# An antibody Fv against rice glycine cleavage system H protein

The target was the mitochondrial glycine cleavage system H protein of Oryza sativa subsp. indica. All structures and binding effects described here were computed, and would need experiments to confirm them.

Target sequence: STVLDGLKYSSSHEWVKNDGSVATIGITDHAQGHLGEVVFVELPEAGAKVSQGGAFGNVESVKATSDINSPISGEVVEVNDKLSETPGLINSSPYEDGWMIKVKPSSPSELDALLDPAKYTKHCEEEDAH

Starting design: VH: EVQLVQSGAEVKKPGSSVKVSCKASGGIFSDFDISWVRQAPGQGLEWMGVINVLYGTANYAQKFQGRVTITADESTSTAYMELSSLRSEDTAVYYCARRARNIMAEDRTTYWGQGTLVTVSS VL: NFMLTQPHSVSESPGKTVTISCTRSSGKGRLRRVQWYQQRPGSAPTTVIYDNDKRASGVPDRFSGSIDSSSNSASLTISGLKTEDEADYYCQSLDFSHQSWVFGGGTKLTVL

Predicted structure:
């Protein structure tokens, strides 16, 4: 699975791309590979408040179902409307077209608690070894 | 095996506070969220809030915002719920409940503590 | 938050089949991630169904869960009803816009 530089990661397999005032969030290539073909995604409405670690949505595949947890606290400013009709974008383009929400961070220091690419890669290796 | 063991029953006076503990065993504590749910006599289940153990962040039901504090101690695998400014209407059994948050989890069953009766009487 | 509506009570004879409904109120969201809890008198709730239709470990296969997207509802079905099934049953789902749990009002099942 692919782990991109320049992102931060949670141990529950969400990524964050912080572009200054707005952070984009999705699930990793590792997560989508584990889930298999995604057939349904439920996301919050714009304006929703999310807290670090709080579940903001649901992803369902042919074999598994999971919460999607926000890696940071903030206000949801944009939701990827394409995922309702084309949930497979999460599988084919997890870091690009498969983004899920955009958040205006309320506590930027929360990024310090997240994993950098090297630590996330190690986390995945340790998790897979079990 | 998963087990949630809560602290014992309490009798409290109006205006005071109560703090209930919930010790979790089985699995990695930071892989779970812990919710607190109460049930007044003869009534249904009422969600109070949740804590994400990994980050220590909590979300509360609007009804309890300002009166409830939920915390967790990773070193003892214990979550706490503190409810302040108690009223007789707060008499209830308080439950903790655990859900897996990690996408890799295979068992997504909600597990419940045994409950803690809190009686608020004047 | 949205609401989940359950009948207040249902009753049925041993050996028969009962279905308990759980309907999501207004809004654009579909009812998903439904849990069903059984609570016997004097006891803590226990999970019988998780994630819409999956039985928790140790739950007899006569318990089943389902989702009906057209009515935005979930159902718990208990076939071969036994007196030990007499309990309160709660549905529960998640409100991702408020990061909260939502419970139904509960259904008291009486086995006559």
């Amino acid at each position: 699975s692919t782990v991109l530089d320049g992102l931060k990661y949670s141990s529950s397999h969400e990524w964050v791309k912080n572009d200054g005032s707005v952070a984009t969030i999705g699930i990793t290539d590792h997560a989508q590979g584990h889930l298999g073909e995604v057939v349904f995604v439920e996301l919050p409405e714009a304006g929703a408040k999310v807290s670090q670690g709080g579940a903001f949505g649901n992803v369902e595949s042919v074999k598994a179902t999971s919460d999607i947890n926000s890696p940071i606290s903030g206000e949801v400013v944009e939701v990827n409307d394409k995922l309702s009709e084309t949930p497979g974008l999460i599988n084919s383009s997890p870091y690009e077209d498969g983004w899920m929400i955009k958040v205006k961070p309320s506590s930027p220091s929360e990024l310090d608690a997240l994993l950098d690419p090297a630590k996330y890669t190690k986390h995945c290796e340790e998790e897979d070894a079990h | 095996e998963v087990q949630l063991v809560q602290s014992g029953a309490e009798v409290k006076k109006p205006g005071s506070s109560v703090k209930v503990s919930c010790k979790a065993s089985g699995g990695i504590f930071s892989d779970f969220d812990i919710s607190w749910v109460r049930q007044a006599p003869g009534q249904g289940l009422e969600w109070m809030g949740v804590i994400n153990v990994l980050y220590g962040t909590a979300n509360y039901a609007q009804k309890f915002q300002g009166r409830v504090t939920i915390t967790a101690d990773e070193s003892t695998s214990t979550a706490y719920m503190e409810l302040s400014s108690l009223r007789s209407e707060d008499t209830a059994v308080y439950y903790c409940a655990r859900r897996a948050r990690n996408i890799m989890a295979e068992d997504r069953t909600t597990y419940w503590g045994q409950g803690t009766l809190v009686t608020v009487s004047s | 938050n949205f609401m989940l509506t359950q009948p207040h009570s249902v009753s049925e004879s041993p050996g028969k089949t009962v279905t308990i409904s759980c309907t999501r109120s207004s809004g654009k969201g579909r009812l998903r991630r439904v849990q069903w809890y059984q609570q016997r008198p004097g006891s803590a709730p226990t999970t019988v169904i998780y994630d819409n239709d999956k039985r928790a470990s140790g739950v007899p296969d006569r318990f089943s869960g389902s989702i009906d997207s057209s009515s935005n509802s979930a159902s718990l079905t208990i076939s071969g009803l036994k007196t030990e099934d007499e309990a309160d049953y709660y549905c529960q789902s998640l409100d991702f816009s408020h990061q909260s749990w939502v419970f139904g009002g509960g259904t008291k099942l009486t086995v006559l």

Residues are numbered sequentially along each chain. In the starting model, heavy CDR-H2 lay against target loops, with Tyr55 touching target Gln52, Gly53, Ala113 and Leu114. In CDR-H3, heavy Ile103 and Met104 rested on target His13 and nearby helical residues, while heavy Arg99 formed a salt bridge with target Asp67. The light chain covered strands bearing the target's acidic Glu42, Glu60 and Asp67.

1. Should light Arg33Asn be adopted, the prediction ran, the target would be held about equally tightly. This CDR-L1 arginine had contacted target Asn58, Thr65 and Ser66 and paired with Asp67. Asparagine kept the hydrogen bond to target Asn58 and added one to Glu42, while heavy Arg108 took up a salt bridge with Asp67, which may have offset the loss. The starting design remained the parent, the best design so far.

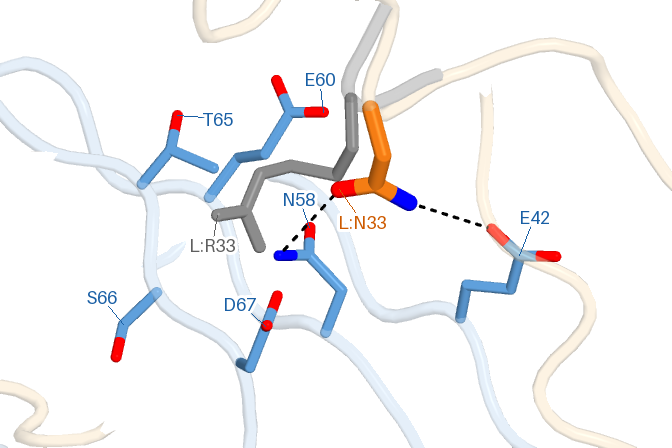
Light Arg33Asn near target Glu42, Asn58 and Asp67, with the old side chain gray, the new one orange and target residues blue. Dashes in these pictures mark polar contacts in a single prediction; the text goes by what most predictions agree on, which may be fewer bonds.

2. The heavy Thr57Asn mutant was classed as roughly neutral in predicted affinity. Both residues hydrogen-bonded from CDR-H2 to the backbone of target Gln52, but only threonine also packed against it. That packing apparently mattered little, or was balanced by shifts elsewhere. Threonine stayed.

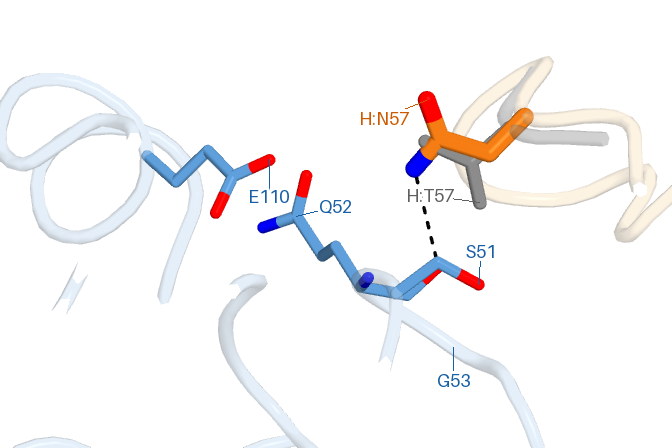
Heavy Thr57Asn near target Ser51, Gln52 and Gly53.

3. Given heavy Met104Tyr with light Arg33Gln, Phe96Ser and Gln99His, the binder was expected to bind far worse. In the parent's CDR-L3, light Phe96 had covered target Glu42 and Ala55 through Asn58, and light Gln99 had hydrogen-bonded to target Ser51, Gly54 and Ala55. The mutant could not be placed reliably on the target, so its contacts were unknown and no single mutation could be blamed. The set was discarded.

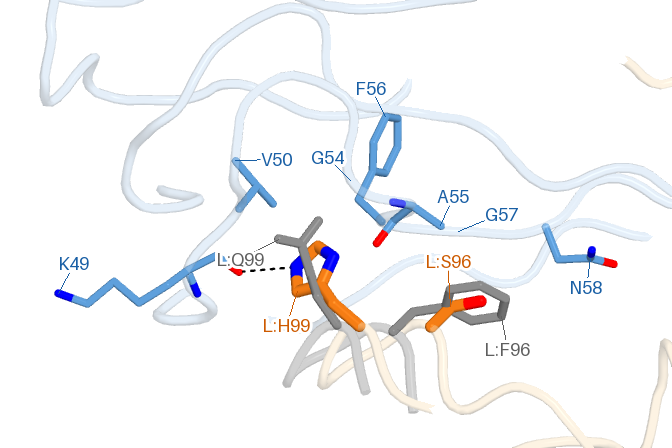
Light Gln99His and Phe96Ser, shown with target Val50 and Gly54 through Asn58.

4. Put simply, heavy Arg101Thr and Ile103Leu with light Arg33Asn and Ser97Asn made the modelled binder stick more tightly. Heavy Thr101 kept a backbone hydrogen bond to target Asn69 but gave up arginine's bond to Gly53. Heavy Leu103 exchanged target Leu35 for Ile27. Light Asn97 retained the bond to the target's Glu45 backbone and added packing against Pro44, while light Asn33 behaved as in trial 1. Since Arg33Asn alone had been neutral, the other mutations probably contributed, though their shares could not be separated. This design became the parent.

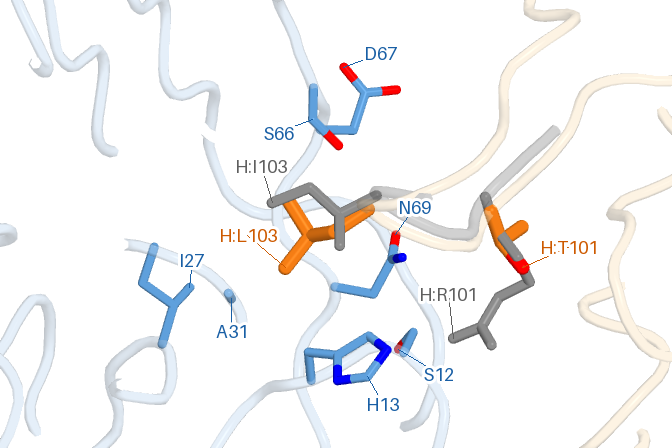
Heavy Ile103Leu and Arg101Thr near target His13, Ile27, Ala31 and Asn69.

5. Light Phe96Ile left the computed hold on the target much as it was. Isoleucine kept target Glu42, Phe56 and Gly57 as neighbours and traded Ala55 and Asn58 for Leu43 and Pro44. Heavy CDR-H3 gained hydrogen bonds but lost Arg99's salt bridge to target Asp67. The aromatic ring thus seemed dispensable, although the parent was unchanged.

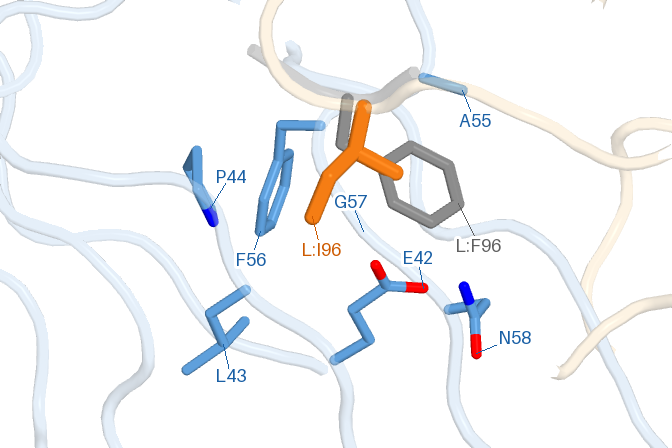
Light Phe96Ile near target Glu42, Leu43, Pro44 and Phe56.

6. Heavy Thr101Val and Met104Leu with light Phe96Arg and Asn97Ser gave a poorer predicted binder than the parent. Heavy Val101 preserved the backbone bond to target Asn69, heavy Leu104 stayed against target His13 and His34, and light Arg96 gained a salt bridge with target Glu42. However, light Ser97 made no lasting contact, and heavy Arg108 lost its bond to target Thr65. Such losses, or the cost of stripping water from arginine, may have outweighed the new charge pair. None of the mutations was kept.

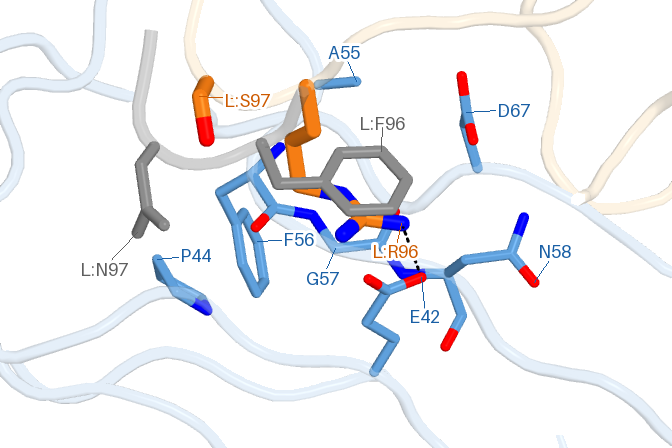
Light Phe96Arg and Asn97Ser near target Glu42, Pro44, Phe56 and Gly57.

7. With light Phe96Val adopted, the target was predicted to be held slightly more tightly. Valine left target Ala55 and Asn58 and sat against Glu42, Pro44, Phe56 and Gly57. Light Leu94 now reached target Ala55, and light Asn33 switched its hydrogen bond from target Glu42 to Asp67, which lost its bridge to heavy Arg99. The smaller side chain may have let neighbouring residues settle closer. This mutant became the parent.

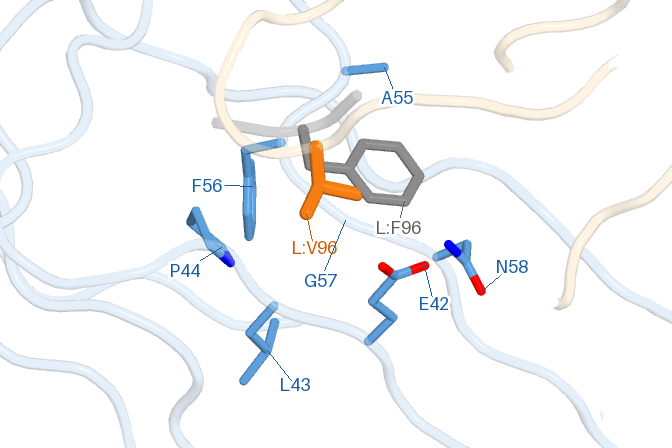
Light Phe96Val near target Glu42, Pro44, Ala55 and Phe56.

8. The mutant combining heavy Asn59Tyr with light Asn33His, Asp51Asn and Lys54Glu was classed as reducing predicted affinity. Heavy Tyr59 replaced a hydrogen bond to target Ser51 with packing and a bond to the Ala55 backbone. Light His33 spread over target Thr65 through Asp67, light Asn51 bonded to the Thr65 backbone, and light position 54 still only grazed the target. Meanwhile, heavy Leu103 lost contact with target Ser12 and His13, and heavy Arg108 lost its Thr65 bond. The bulkier residues may have displaced CDR-H3, but no mutation was tested alone. The parent stood.

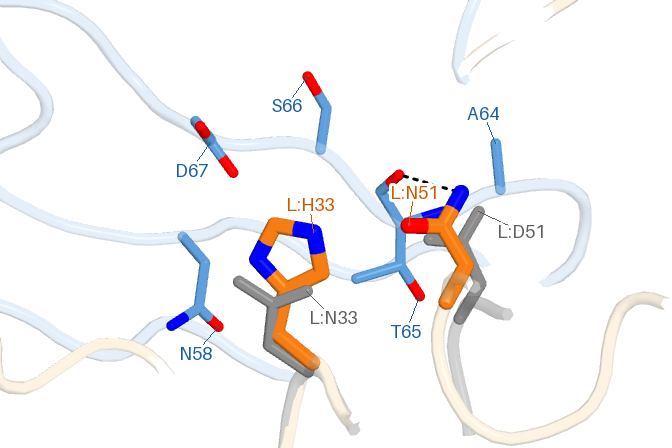
Light Asn33His and Asp51Asn near target Asn58, Thr65 and Asp67.

9. Given light Gln99Thr, the binder was expected to bind much as before. Glutamine had touched target Val50 and hydrogen-bonded to the backbone at Ser51 and Gly54. The shorter threonine bonded to the Ala55 backbone instead and still lay against Gly54 and Ala55, apparently an adequate substitute on this loop. Glutamine was retained.

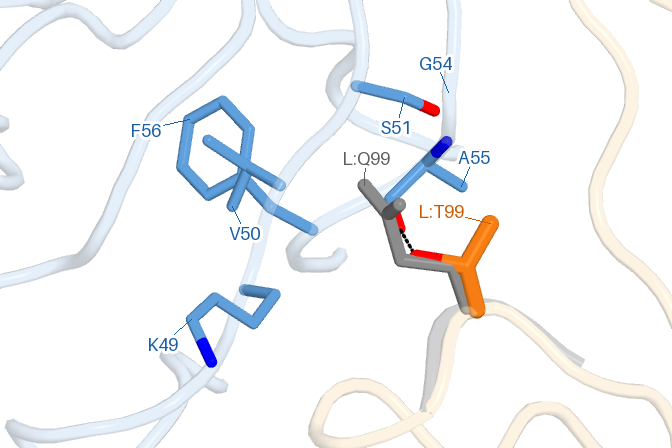
Light Gln99Thr near target Val50, Ser51, Gly54 and Ala55.

10. In plain terms, light Asn97Arg made the modelled binder stick less tightly. Asparagine had rested on target Pro44 and bonded to the Glu45 backbone, whereas arginine touched only Ala48 and formed no salt bridge. Heavy Asn59 also lost its bond to target Ser51. The long side chain probably overshot a site suited to a short polar one, and it was not kept.

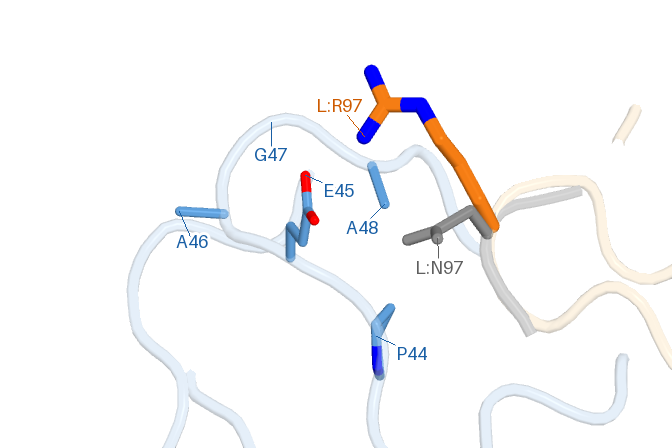
Light Asn97Arg near target Pro44, Glu45 and Ala48.

11. Light Arg32Ile left the computed hold slightly tighter than the parent's. In CDR-L1, arginine had leaned on target Phe40 and paired with Glu60. Isoleucine surrendered that salt bridge but packed against Phe40, Asn58, Glu60 and Thr65, and heavy Arg99 regained its bridge to target Asp67. Broader packing across the strands seemed to repay the lost charge pair. The mutation was carried forward.

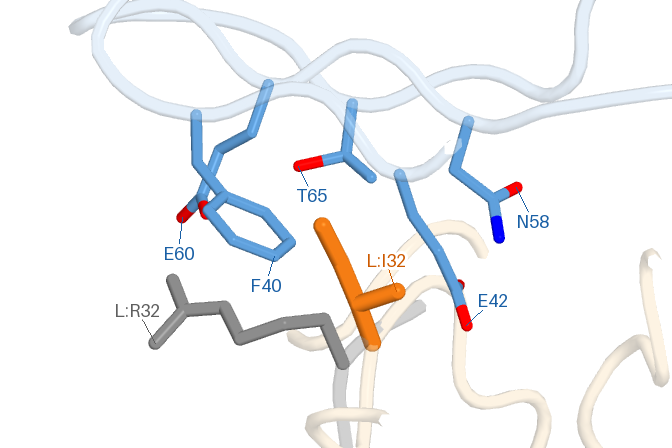
Light Arg32Ile near target Phe40, Asn58, Glu60 and Thr65.

12. Heavy Tyr55Thr gave what was predicted to be a poorer binder than the parent. The tyrosine ring had spanned from target Gln52 and Gly53 to Ala113 and Leu114. Threonine reached only Gln52, and a new hydrogen bond to that backbone apparently could not make up for the lost surface. Tyrosine stayed.

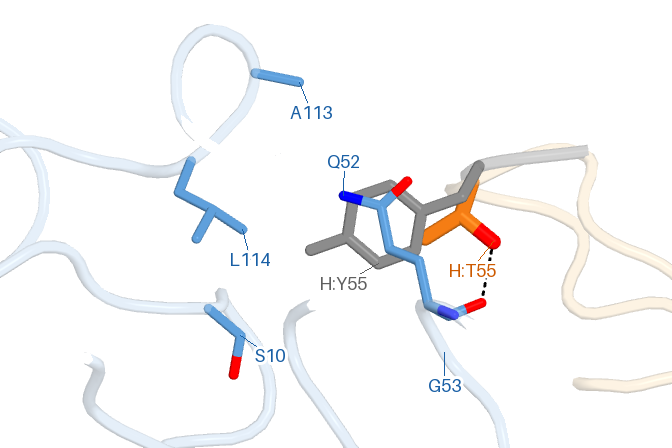
Heavy Tyr55Thr near target Gln52, Gly53, Ala113 and Leu114.

13. Should light Asn52Tyr be adopted, the model indicated, the target would be held about as tightly. This CDR-L2 position moved both its hydrogen bond and its packing from target Thr65 to Glu60, seemingly an even exchange. The parent was retained.

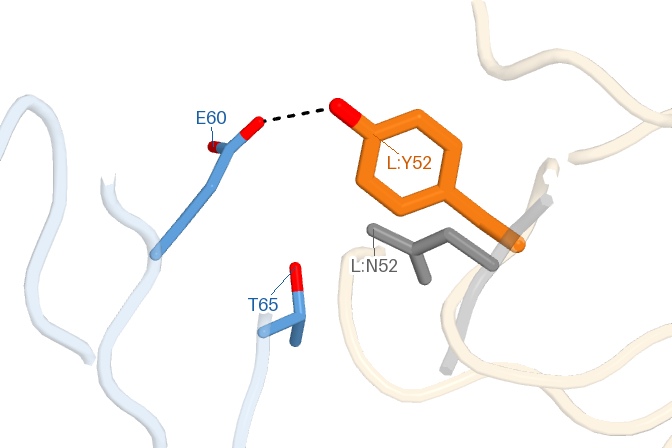
Light Asn52Tyr near target Glu60 and Thr65.

14. The light Val96Ile mutant was classed as about neutral in predicted affinity. Isoleucine kept valine's contacts and added target Leu43, while heavy Leu103 lost touch with target Ile27. Isoleucine had now matched both phenylalanine and valine, in different parents, suggesting that differences among these nonpolar residues were small. Valine stayed.

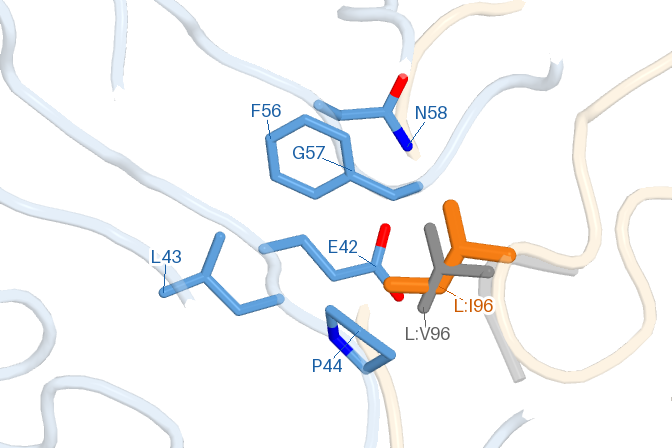
Light Val96Ile near target Glu42, Leu43, Pro44 and Phe56.

The best design overall came from trial 11 and was predicted to bind far better than the start, with a confidently modelled interface. It carried heavy Arg101Thr and Ile103Leu with light Arg32Ile, Arg33Asn, Phe96Val and Ser97Asn.

Final design: VH: EVQLVQSGAEVKKPGSSVKVSCKASGGIFSDFDISWVRQAPGQGLEWMGVINVLYGTANYAQKFQGRVTITADESTSTAYMELSSLRSEDTAVYYCARRATNLMAEDRTTYWGQGTLVTVSS VL: NFMLTQPHSVSESPGKTVTISCTRSSGKGRLINVQWYQQRPGSAPTTVIYDNDKRASGVPDRFSGSIDSSSNSASLTISGLKTEDEADYYCQSLDVNHQSWVFGGGTKLTVL

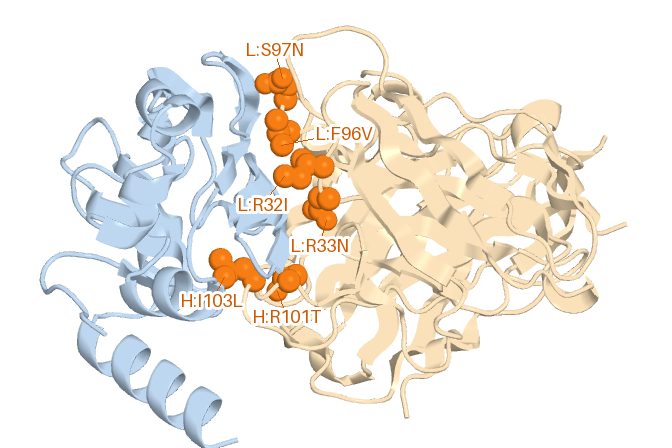
The final complex, with the target pale blue, the binder pale orange and side chains that differ from the start as orange spheres.

On the heavy chain, the predictions favored a large ring at position 55, where tyrosine spanned the target's Gln52 and Leu114 loops. Nonpolar heavy Leu103 and Met104 covered the patch around target His13, Ile27 and Ala31, although neither position was varied alone. Heavy position 101 held target Asn69 through its backbone with every side chain tried.

On the light chain, they favored nonpolar packing on the target's strands, with slight preferences for isoleucine at 32 and valine at 96. Short, polar Asn97 suited the target's Pro44 and Glu45 loop, while light positions 33, 52 and 99 each tolerated another hydrogen-bonding residue. The predictions argued against threonine at heavy 55, arginine at light 97, and replacing several central contacts together as in trial 3. Despite the target's acidic surface, they gave no consistent reward for positive charge.